# Nanobody mutations at a helical surface of a PIN domain nuclease

The site examined on this PIN domain nuclease from Flavobacterium sp. posed a mixed chemical problem. Its helices and adjoining loops carry aliphatic and aromatic side chains among amides and charged groups, so a binder must cover nonpolar surface without leaving polar groups buried and unpaired. All structures and binding outcomes below were computed, and none was measured.

Target sequence: MYLLDTNAIIDYLNNKLSSETNILMDNISIPQISIATRIELSILPNADEKQIEIINQYISYCTVFELTEDVVLKIIEIRKKYKIRDFDSIIAATALVHKLTLITSDKDFNNIRKLKIIAPNKL

Starting nanobody: QVQLVESGGGSVQAGGSLRLSCVASGDIPSISYMGWFRQAPGKEREGVAALFAKFGITYYADSVKGRFTVSLDNAKNTVYLQMNSLKPEDTALYYCAARVVNDLLSDLLGNYDYWGQGTQVTVSA

Predicted complex (target, then binder):
């Protein structure tokens, strides 16, 4: 089971993923995202009105994980142990609590213990 | 190896409605999304509406938003364009197109892989 970050979704919708990763993404019946990713997708700085409309429709098909107490406690644990951005700590905590493999190109997640990561292959 | 056949074109007075159909056959599972395009005489072909088949994600050109609706009937492999409140400027040859590549955010009017022959829509004042 997978948790998708913002860039993985954008690259998927823009056909910038490798063929192997596109097949993986195509086989996900219900995409799963954290609340942090839900916010980031809605505020993309370079997206025009048409692109925002398409992204919002994609979000409506996603499962969006809420900030439950167990996720909040995990965020606190991660922030105390690792130097990581606020939104990234939400993403990592969500993946750990729900036992999901995070699909991301962001290497900042690689240092988080027990977090399973798949990096999209662009070459 | 996808064939597209449009139907439903015709003549109508302004304010009227038409429903275009596009029946797809062949390698249907490879299609990422389908679109409707139109070309008026002396004009470049333009995108009208698109549908990403997997999730039913839709896009509409500003000139038709609120008046046109694209939909899919998976059982019949048919995409529809419901055109309401038609205007003389909607007069054009309408094409159905299909794309294999998932490229929803970069170029919705880019290269489509398969094209129908078109169906004429004429809207009189």
């Amino acid at each position: 089971m997978y948790l998708l970050d913002t860039n993985a979704i954008i690259d998927y919708l823009n056909n910038k993923l490798s063929s192997e990763t596109n097949i993986l993404m195509d086989n996900i019946s219900i995409p799963q995202i954290s609340i942090a990713t839900r916010i980031e997708l809605s505020i993309l700085p370079n997206a025009d009105e048409k692109q925002i409309e398409i992204i919002n429709q994609y979000i409506s098909y996603c499962t969006v994980f809420e900030l439950t107490e167990d996720v909040v406690l995990k965020i606190i644990e991660i922030r105390k142990k690792y130097k990581i951005r606020d939104f990234d700590s939400i993403i990592a905590a969500t993946a750990l609590v729900h036992k999901l493999t995070l699909i991301t190109s962001d290497k900042d997640f690689n240092n988080i213990r027990k977090l399973k990561i798949i990096a999209p292959n662009k070459l | 190896q996808v064939q597209l056949v449009e139907s439903g074109g015709g003549s109508v007075q302004a304010g009227g409605s038409l429903r275009l159909s596009c029946v797809a056959s062949g390698d249907i599972p490879s299609i990422s999304y389908m679109g409707w395009f139109r070309q008026a005489p002396g004009k470049e072909r333009e995108g009208v509406a698109a549908l990403f088949a997997k999730f039913g994600i839709t896009y509409y050109a500003d000139s038709v938003k609120g008046r046109f609706t694209v939909s899919l009937d998976n059982a019949k492999n048919t995409v529809y364009l419901q055109m309401n409140s038609l205007k003389p400027e909607d007069t054009a040859l309408y094409y159905c197109a299909a794309r294999v590549v998932n490229d929803l955010l970069s170029d919705l009017l880019g290269n489509y892989d398969y094209w129908g022959q078109g169906t004429q829509v004429t809207v009189s004042a």

Residues are numbered sequentially along each chain, not by an antibody scheme. Each variant carried one new nanobody mutation and was compared with the reference, the best design up to that point. The first reference was the starting nanobody, which had no reliably modelled binding mode.

Variant 1. Leu109Phe in CDR3 raised predicted affinity greatly and gave the new reference. The nanobody now adopted a defined pose, yet Phe109 made no persistent contact with the target. The larger ring may have acted indirectly by shaping the loop, but the contacts did not explain the gain.

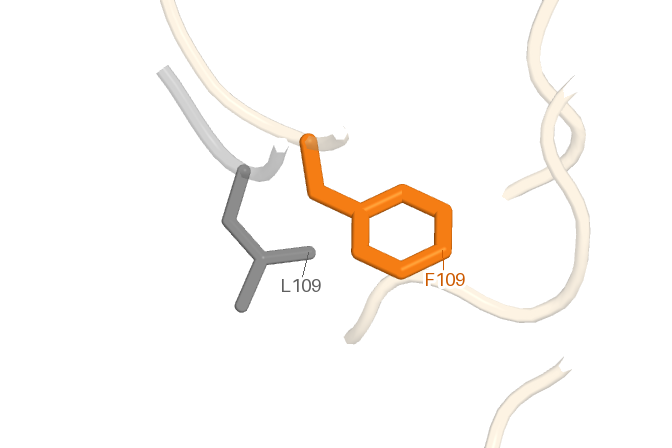
Leu109Phe, with no target residue near enough to draw; close-ups show the old side chain in gray, the new in orange and target residues in blue. These views use one predicted model apiece and draw its polar contacts as dashes; the discussion ignores those that don't recur across predictions.

Variant 2. Lys54Ala in CDR2 was predicted to weaken binding. Lysine had hydrogen-bonded to the target backbone at Met25, Asp26 and Ile28, whereas alanine only grazed Tyr12 and Asp26. Nanobody Ser106 also lost its backbone bond to target Asn14. New packing of nanobody Phe52 and Phe55 on target Tyr12 apparently could not replace a long amine donor suited to backbone carbonyls.

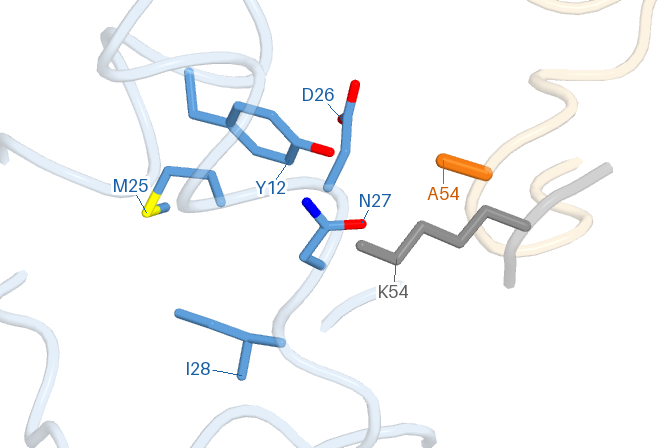
Lys54Ala near target Tyr12, Met25, Asp26 and Ile28.

Variant 3. Ser106Gly in CDR3 improved the modelled interface and was carried forward. Serine's side-chain and backbone hydrogen bonds to target Asn14 gave way to a backbone bond with target Lys50. Nanobody Tyr59 gained packing on target Ile54, while nanobody Asn102 lost a backbone bond to target Asn15. Glycine's conformational freedom may have let the loop settle more favorably.

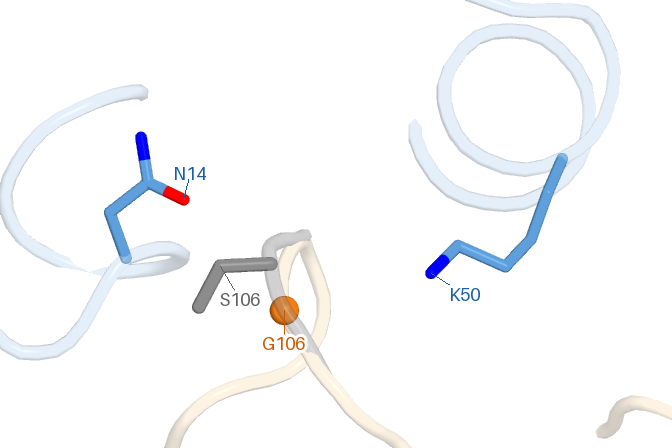
Ser106Gly with target Asn14 and Lys50.

Variant 4. With Tyr33Ile in CDR1, predicted affinity increased, and the reference became Leu109Phe/Ser106Gly/Tyr33Ile. Neither side chain touched the target consistently. Elsewhere, nanobody Phe52 and Ile57 gained packing on target Tyr12 and Tyr61, respectively, and nanobody Leu104 lost packing on target Leu13. The smaller residue perhaps helped by letting CDR2 shift.

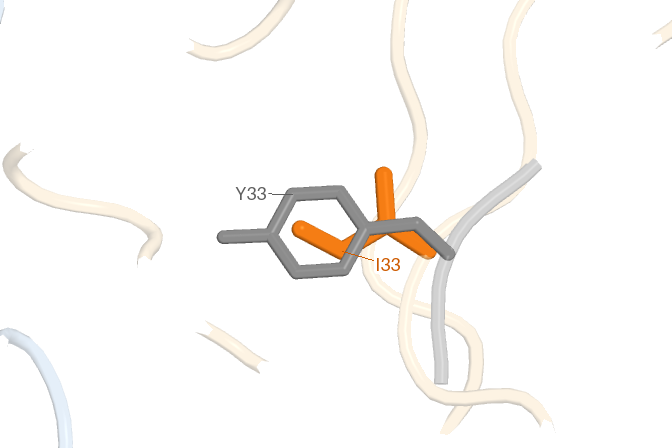
Tyr33Ile, with no target residue close enough to appear.

Variant 5. Ile57Arg in CDR2 was predicted to destabilize the complex severely. Isoleucine had packed against target Ile54, Gln57, Tyr58 and Tyr61, and with arginine no dependable pose emerged. A long, charged side chain probably suited this largely nonpolar patch poorly.

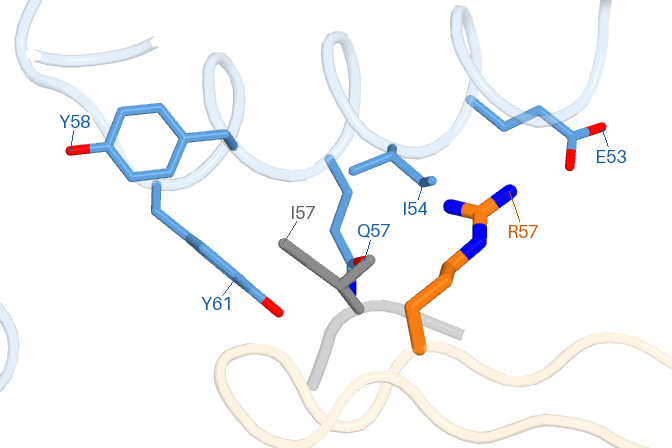
Ile57Arg beside target Glu53, Ile54, Gln57, Tyr58 and Tyr61.

Variant 6. Predicted affinity fell sharply with Leu105Val in CDR3. Leucine had packed among target Ile10, Leu13, Asn14, Gln51, Ile54 and Ile55, with backbone hydrogen bonds to Leu13 and Gln51. Valine kept only the Gln51 bond, suggesting that it was too short to fill this pocket. Nanobody Phe52 and Lys54 also lost contacts with target Tyr12 and Ile28, respectively.

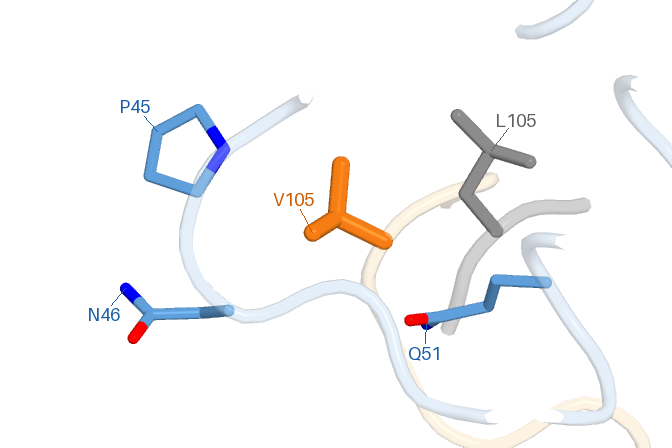
Leu105Val near target Pro45, Asn46 and Gln51, with the old binder overlaid on the new pose.

Variant 7. Ile57Val lowered predicted affinity. Valine still packed on target Ile54, Gln57 and Tyr61 but no longer reached Tyr58. Because branching and nonpolar character were preserved, the missing carbon was the likely cause.

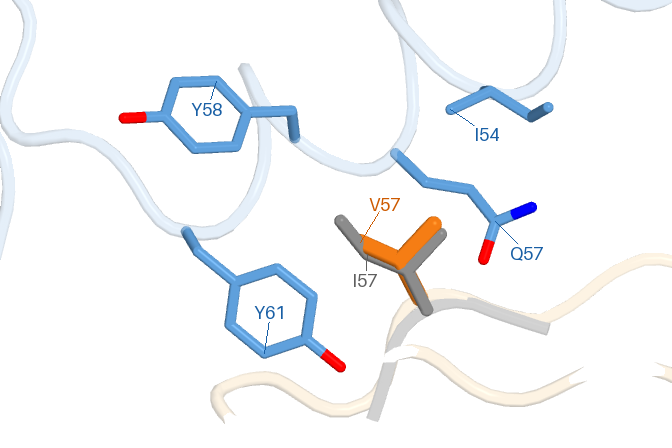
Ile57Val against target Ile54, Gln57, Tyr58 and Tyr61.

Variant 8. The CDR2 mutation Phe55Trp was predicted to bind more weakly. Tryptophan retained phenylalanine's packing on target Pro31, Tyr58 and Tyr61 and its backbone bond to Tyr61, and added contact with Ser29. However, nanobody Phe52 and Lys54 stopped packing on target Tyr12 and Asp26, respectively, so the larger ring may have displaced its neighbors.

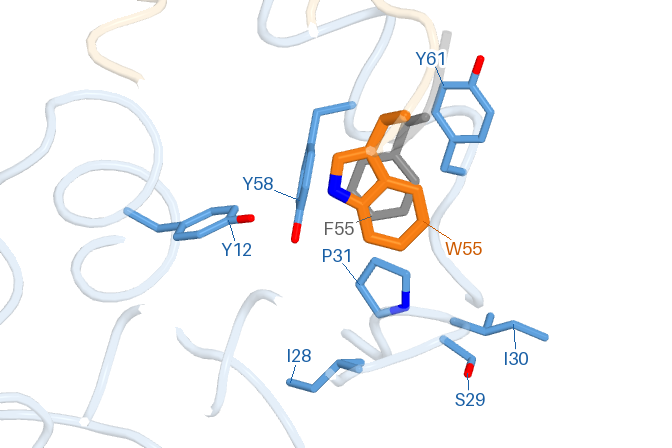
Phe55Trp among target Ser29, Pro31, Tyr58 and Tyr61.

Variant 9. Leu105Tyr made the modelled interface deteriorate markedly. Tyrosine packed only on target Ile10 and Leu44, though the backbone bond to Gln51 survived. Nanobody Leu104 lost its backbone bond to target Leu13, Val101 left target Asn15, and Phe55 replaced Phe52 against target Tyr12. The rigid ring seemed too bulky for the space leucine had occupied.

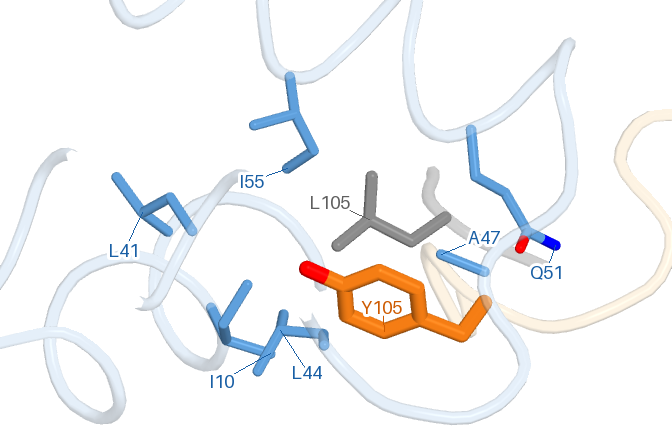
Leu105Tyr near target Ile10, Leu44, Gln51 and Ile55, with the old binder superposed on the new pose.

Variant 10. Gly106Pro caused a large decrease in predicted affinity. Glycine's backbone had hydrogen-bonded to target Lys50, whereas the proline variant could not be placed with confidence. Proline restricts the backbone and lacks an amide hydrogen, either of which could have disrupted the loop.

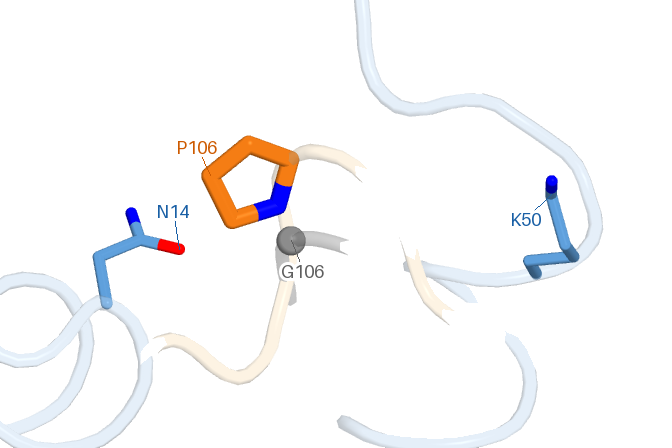
Gly106Pro beside target Asn14 and Lys50.

Variant 11. For Leu105Gln, predicted binding was much weaker. Glutamine left leucine's pocket, packing on target Leu44 and Pro45 and hydrogen-bonding to the Pro45 backbone. The pose shifted: nanobody Lys54 moved from target Asp26 to Tyr12, Phe52 moved from target Tyr12 to Ile54, and Ser30 bonded to target Asn15. A polar amide was probably a poor match for the pocket's aliphatic lining.

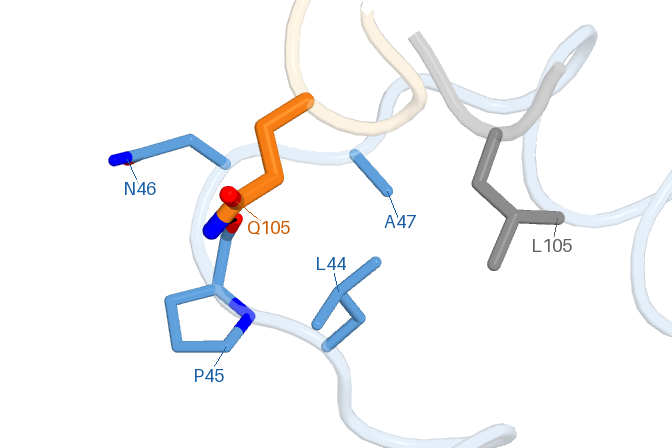
Leu105Gln near target Leu44 and Pro45, with the old binder laid over the new pose.

Variant 12. Phe55Leu was predicted to destabilize the complex substantially. Leucine packed on target Ile54, Gln57 and Tyr61, giving up phenylalanine's contacts with Pro31 and Tyr58 and the backbone bond to Tyr61. The pose shifted, with the same exchanges at nanobody Ser30, Phe52 and Lys54 as in variant 11. A flat ring of phenylalanine's size appeared to hold CDR2 in place.

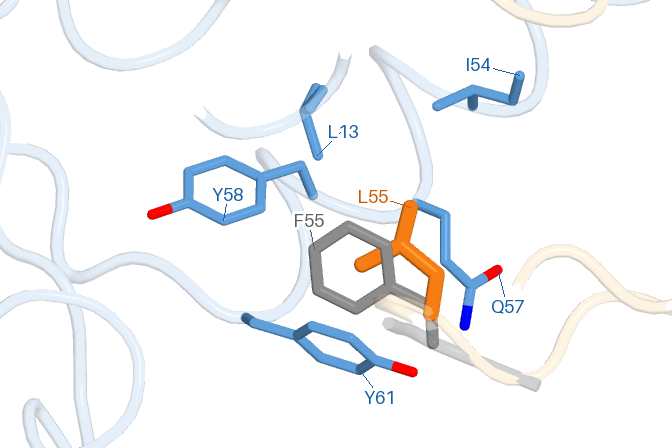
Phe55Leu near target Ile54, Gln57, Tyr58 and Tyr61, with the old binder aligned to the new pose.

Variant 13. Asp103Asn in CDR3 left predicted affinity essentially unchanged, and the reference was kept. Packing moved from target Asn15 to Asn14. The negative charge therefore seemed dispensable beside these neutral amides.

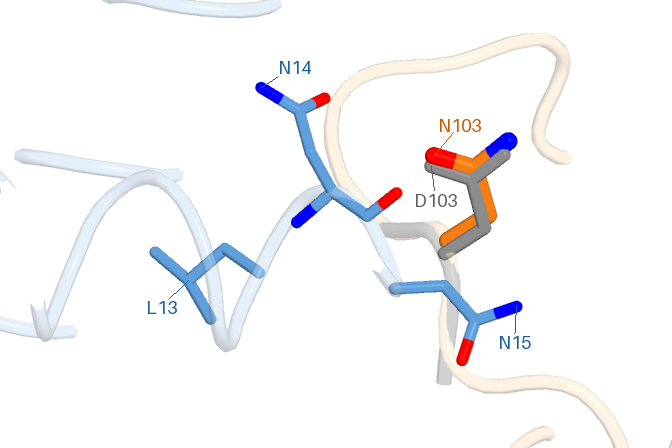
Asp103Asn with target Leu13, Asn14 and Asn15.

Variant 14. Predicted affinity decreased with Ile57Leu. Leucine kept the contacts with target Gln57 and Tyr61 but lost Ile54 and Tyr58. Since the two residues are isomers, the result suggested that the position of the branch mattered as well as size.

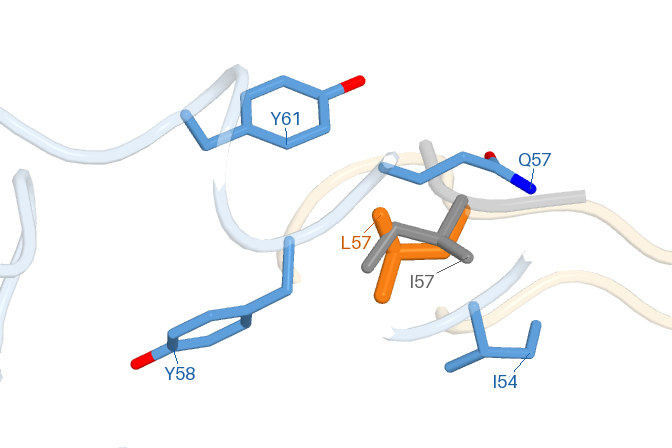
Ile57Leu facing target Ile54, Gln57, Tyr58 and Tyr61.

Variant 15. Asn102Gln in CDR3 was predicted to bind about as tightly as the reference, which it did not replace. Glutamine preserved asparagine's hydrogen bond to the target Tyr12 backbone and added packing on Tyr12 and a backbone bond with Asn15. These gains may have been offset as nanobody Phe52 left target Tyr12 and Leu105 lost its backbone bond to target Leu13.

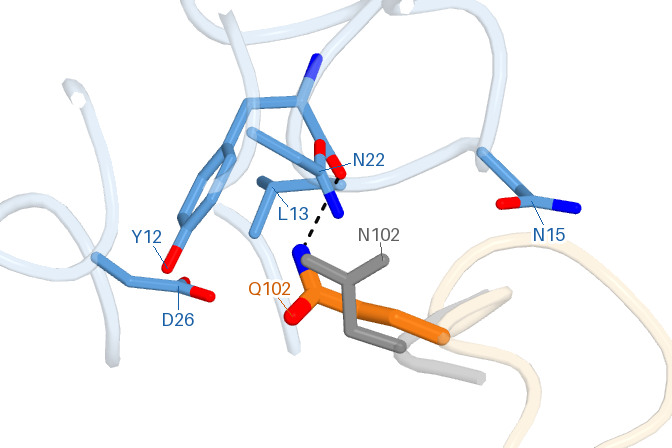
Leu13, Tyr12, Asn15, Asn22 and Asp26 of the target around Asn102Gln.

Variant 16. Leu105Ala reduced predicted affinity steeply. Leucine's extensive packing gave way to a model with no trustworthy pose. A methyl group presumably left most of the pocket empty, consistent with leucine acting as an anchor.

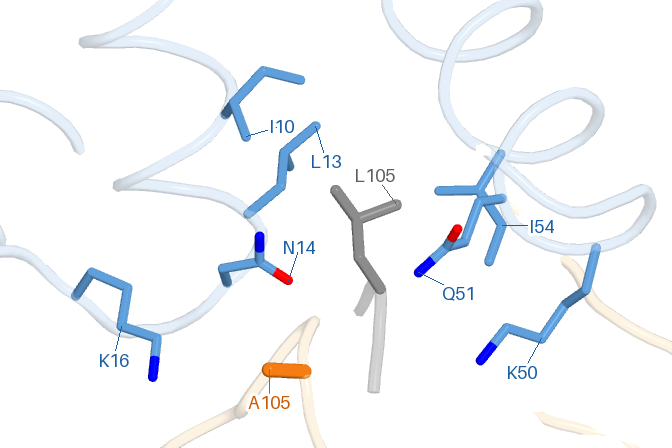
Leu105Ala near target Ile10, Leu13, Gln51 and Ile54, with the variant overlaid on the earlier design's pose.

Variant 17. The modelled interface held steady with Asp107Glu in CDR3, and the mutation was not retained. Aspartate had only brushed target Lys50, and glutamate made no lasting contact. The longer acid found no salt bridge, suggesting a peripheral position.

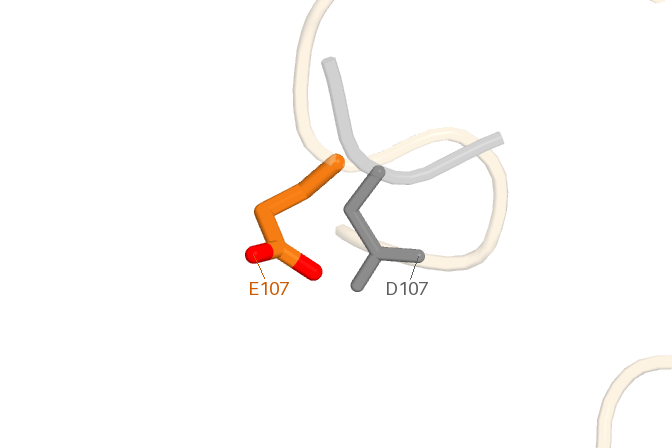
Asp107Glu, with no target residue within drawing range.

Variant 18. Asn102Thr made no appreciable difference to predicted affinity and was not adopted. Threonine lost the hydrogen bond to the target Tyr12 backbone and lay only loosely against Tyr12, Leu13, Asn14 and Asn15. That bond probably contributed little.

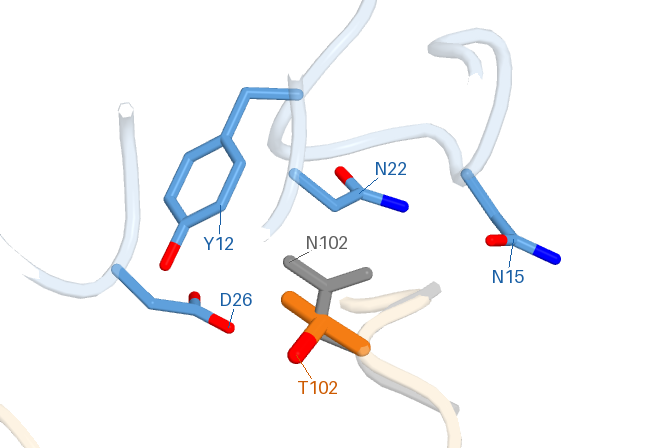
Asn102Thr near target Tyr12, Asn15, Asn22 and Asp26.

The best design overall was variant 4, Leu109Phe/Ser106Gly/Tyr33Ile. It was predicted to bind far more tightly than the starting nanobody, although its modelled interface was only moderately confident.

Final nanobody: QVQLVESGGGSVQAGGSLRLSCVASGDIPSISIMGWFRQAPGKEREGVAALFAKFGITYYADSVKGRFTVSLDNAKNTVYLQMNSLKPEDTALYYCAARVVNDLLGDLFGNYDYWGQGTQVTVSA

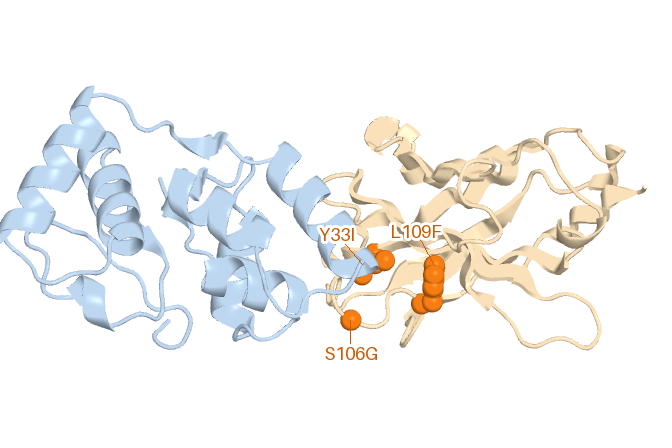
The final complex, with the target in pale blue, the nanobody in pale orange and the side chains that differ from the start as orange spheres.

The predictions favored close-fitting nonpolar side chains at three nanobody positions: Leu105 in the pocket lined by target Ile10, Leu13, Ile54 and Ile55; Phe55 against target Pro31, Tyr58 and Tyr61; and Ile57 across target Ile54, Gln57, Tyr58 and Tyr61. They also favored a long hydrogen-bond donor, Lys54, reaching the target backbone at Asp26 and Ile28, and a flexible Gly106 next to the leucine anchor. Phe109 and Ile33 were preferred without steady target contact, while nanobody positions 102, 103 and 107 tolerated the polar replacements tried. Other modelled contacts, including a salt bridge from framework Lys65 to target Glu53, were not probed by mutation.

The predictions argued against smaller, bulkier or polar residues at nanobody position 105, a larger or nonaromatic residue at 55, a shorter, differently branched or positively charged one at 57, truncation of Lys54, and proline at 106.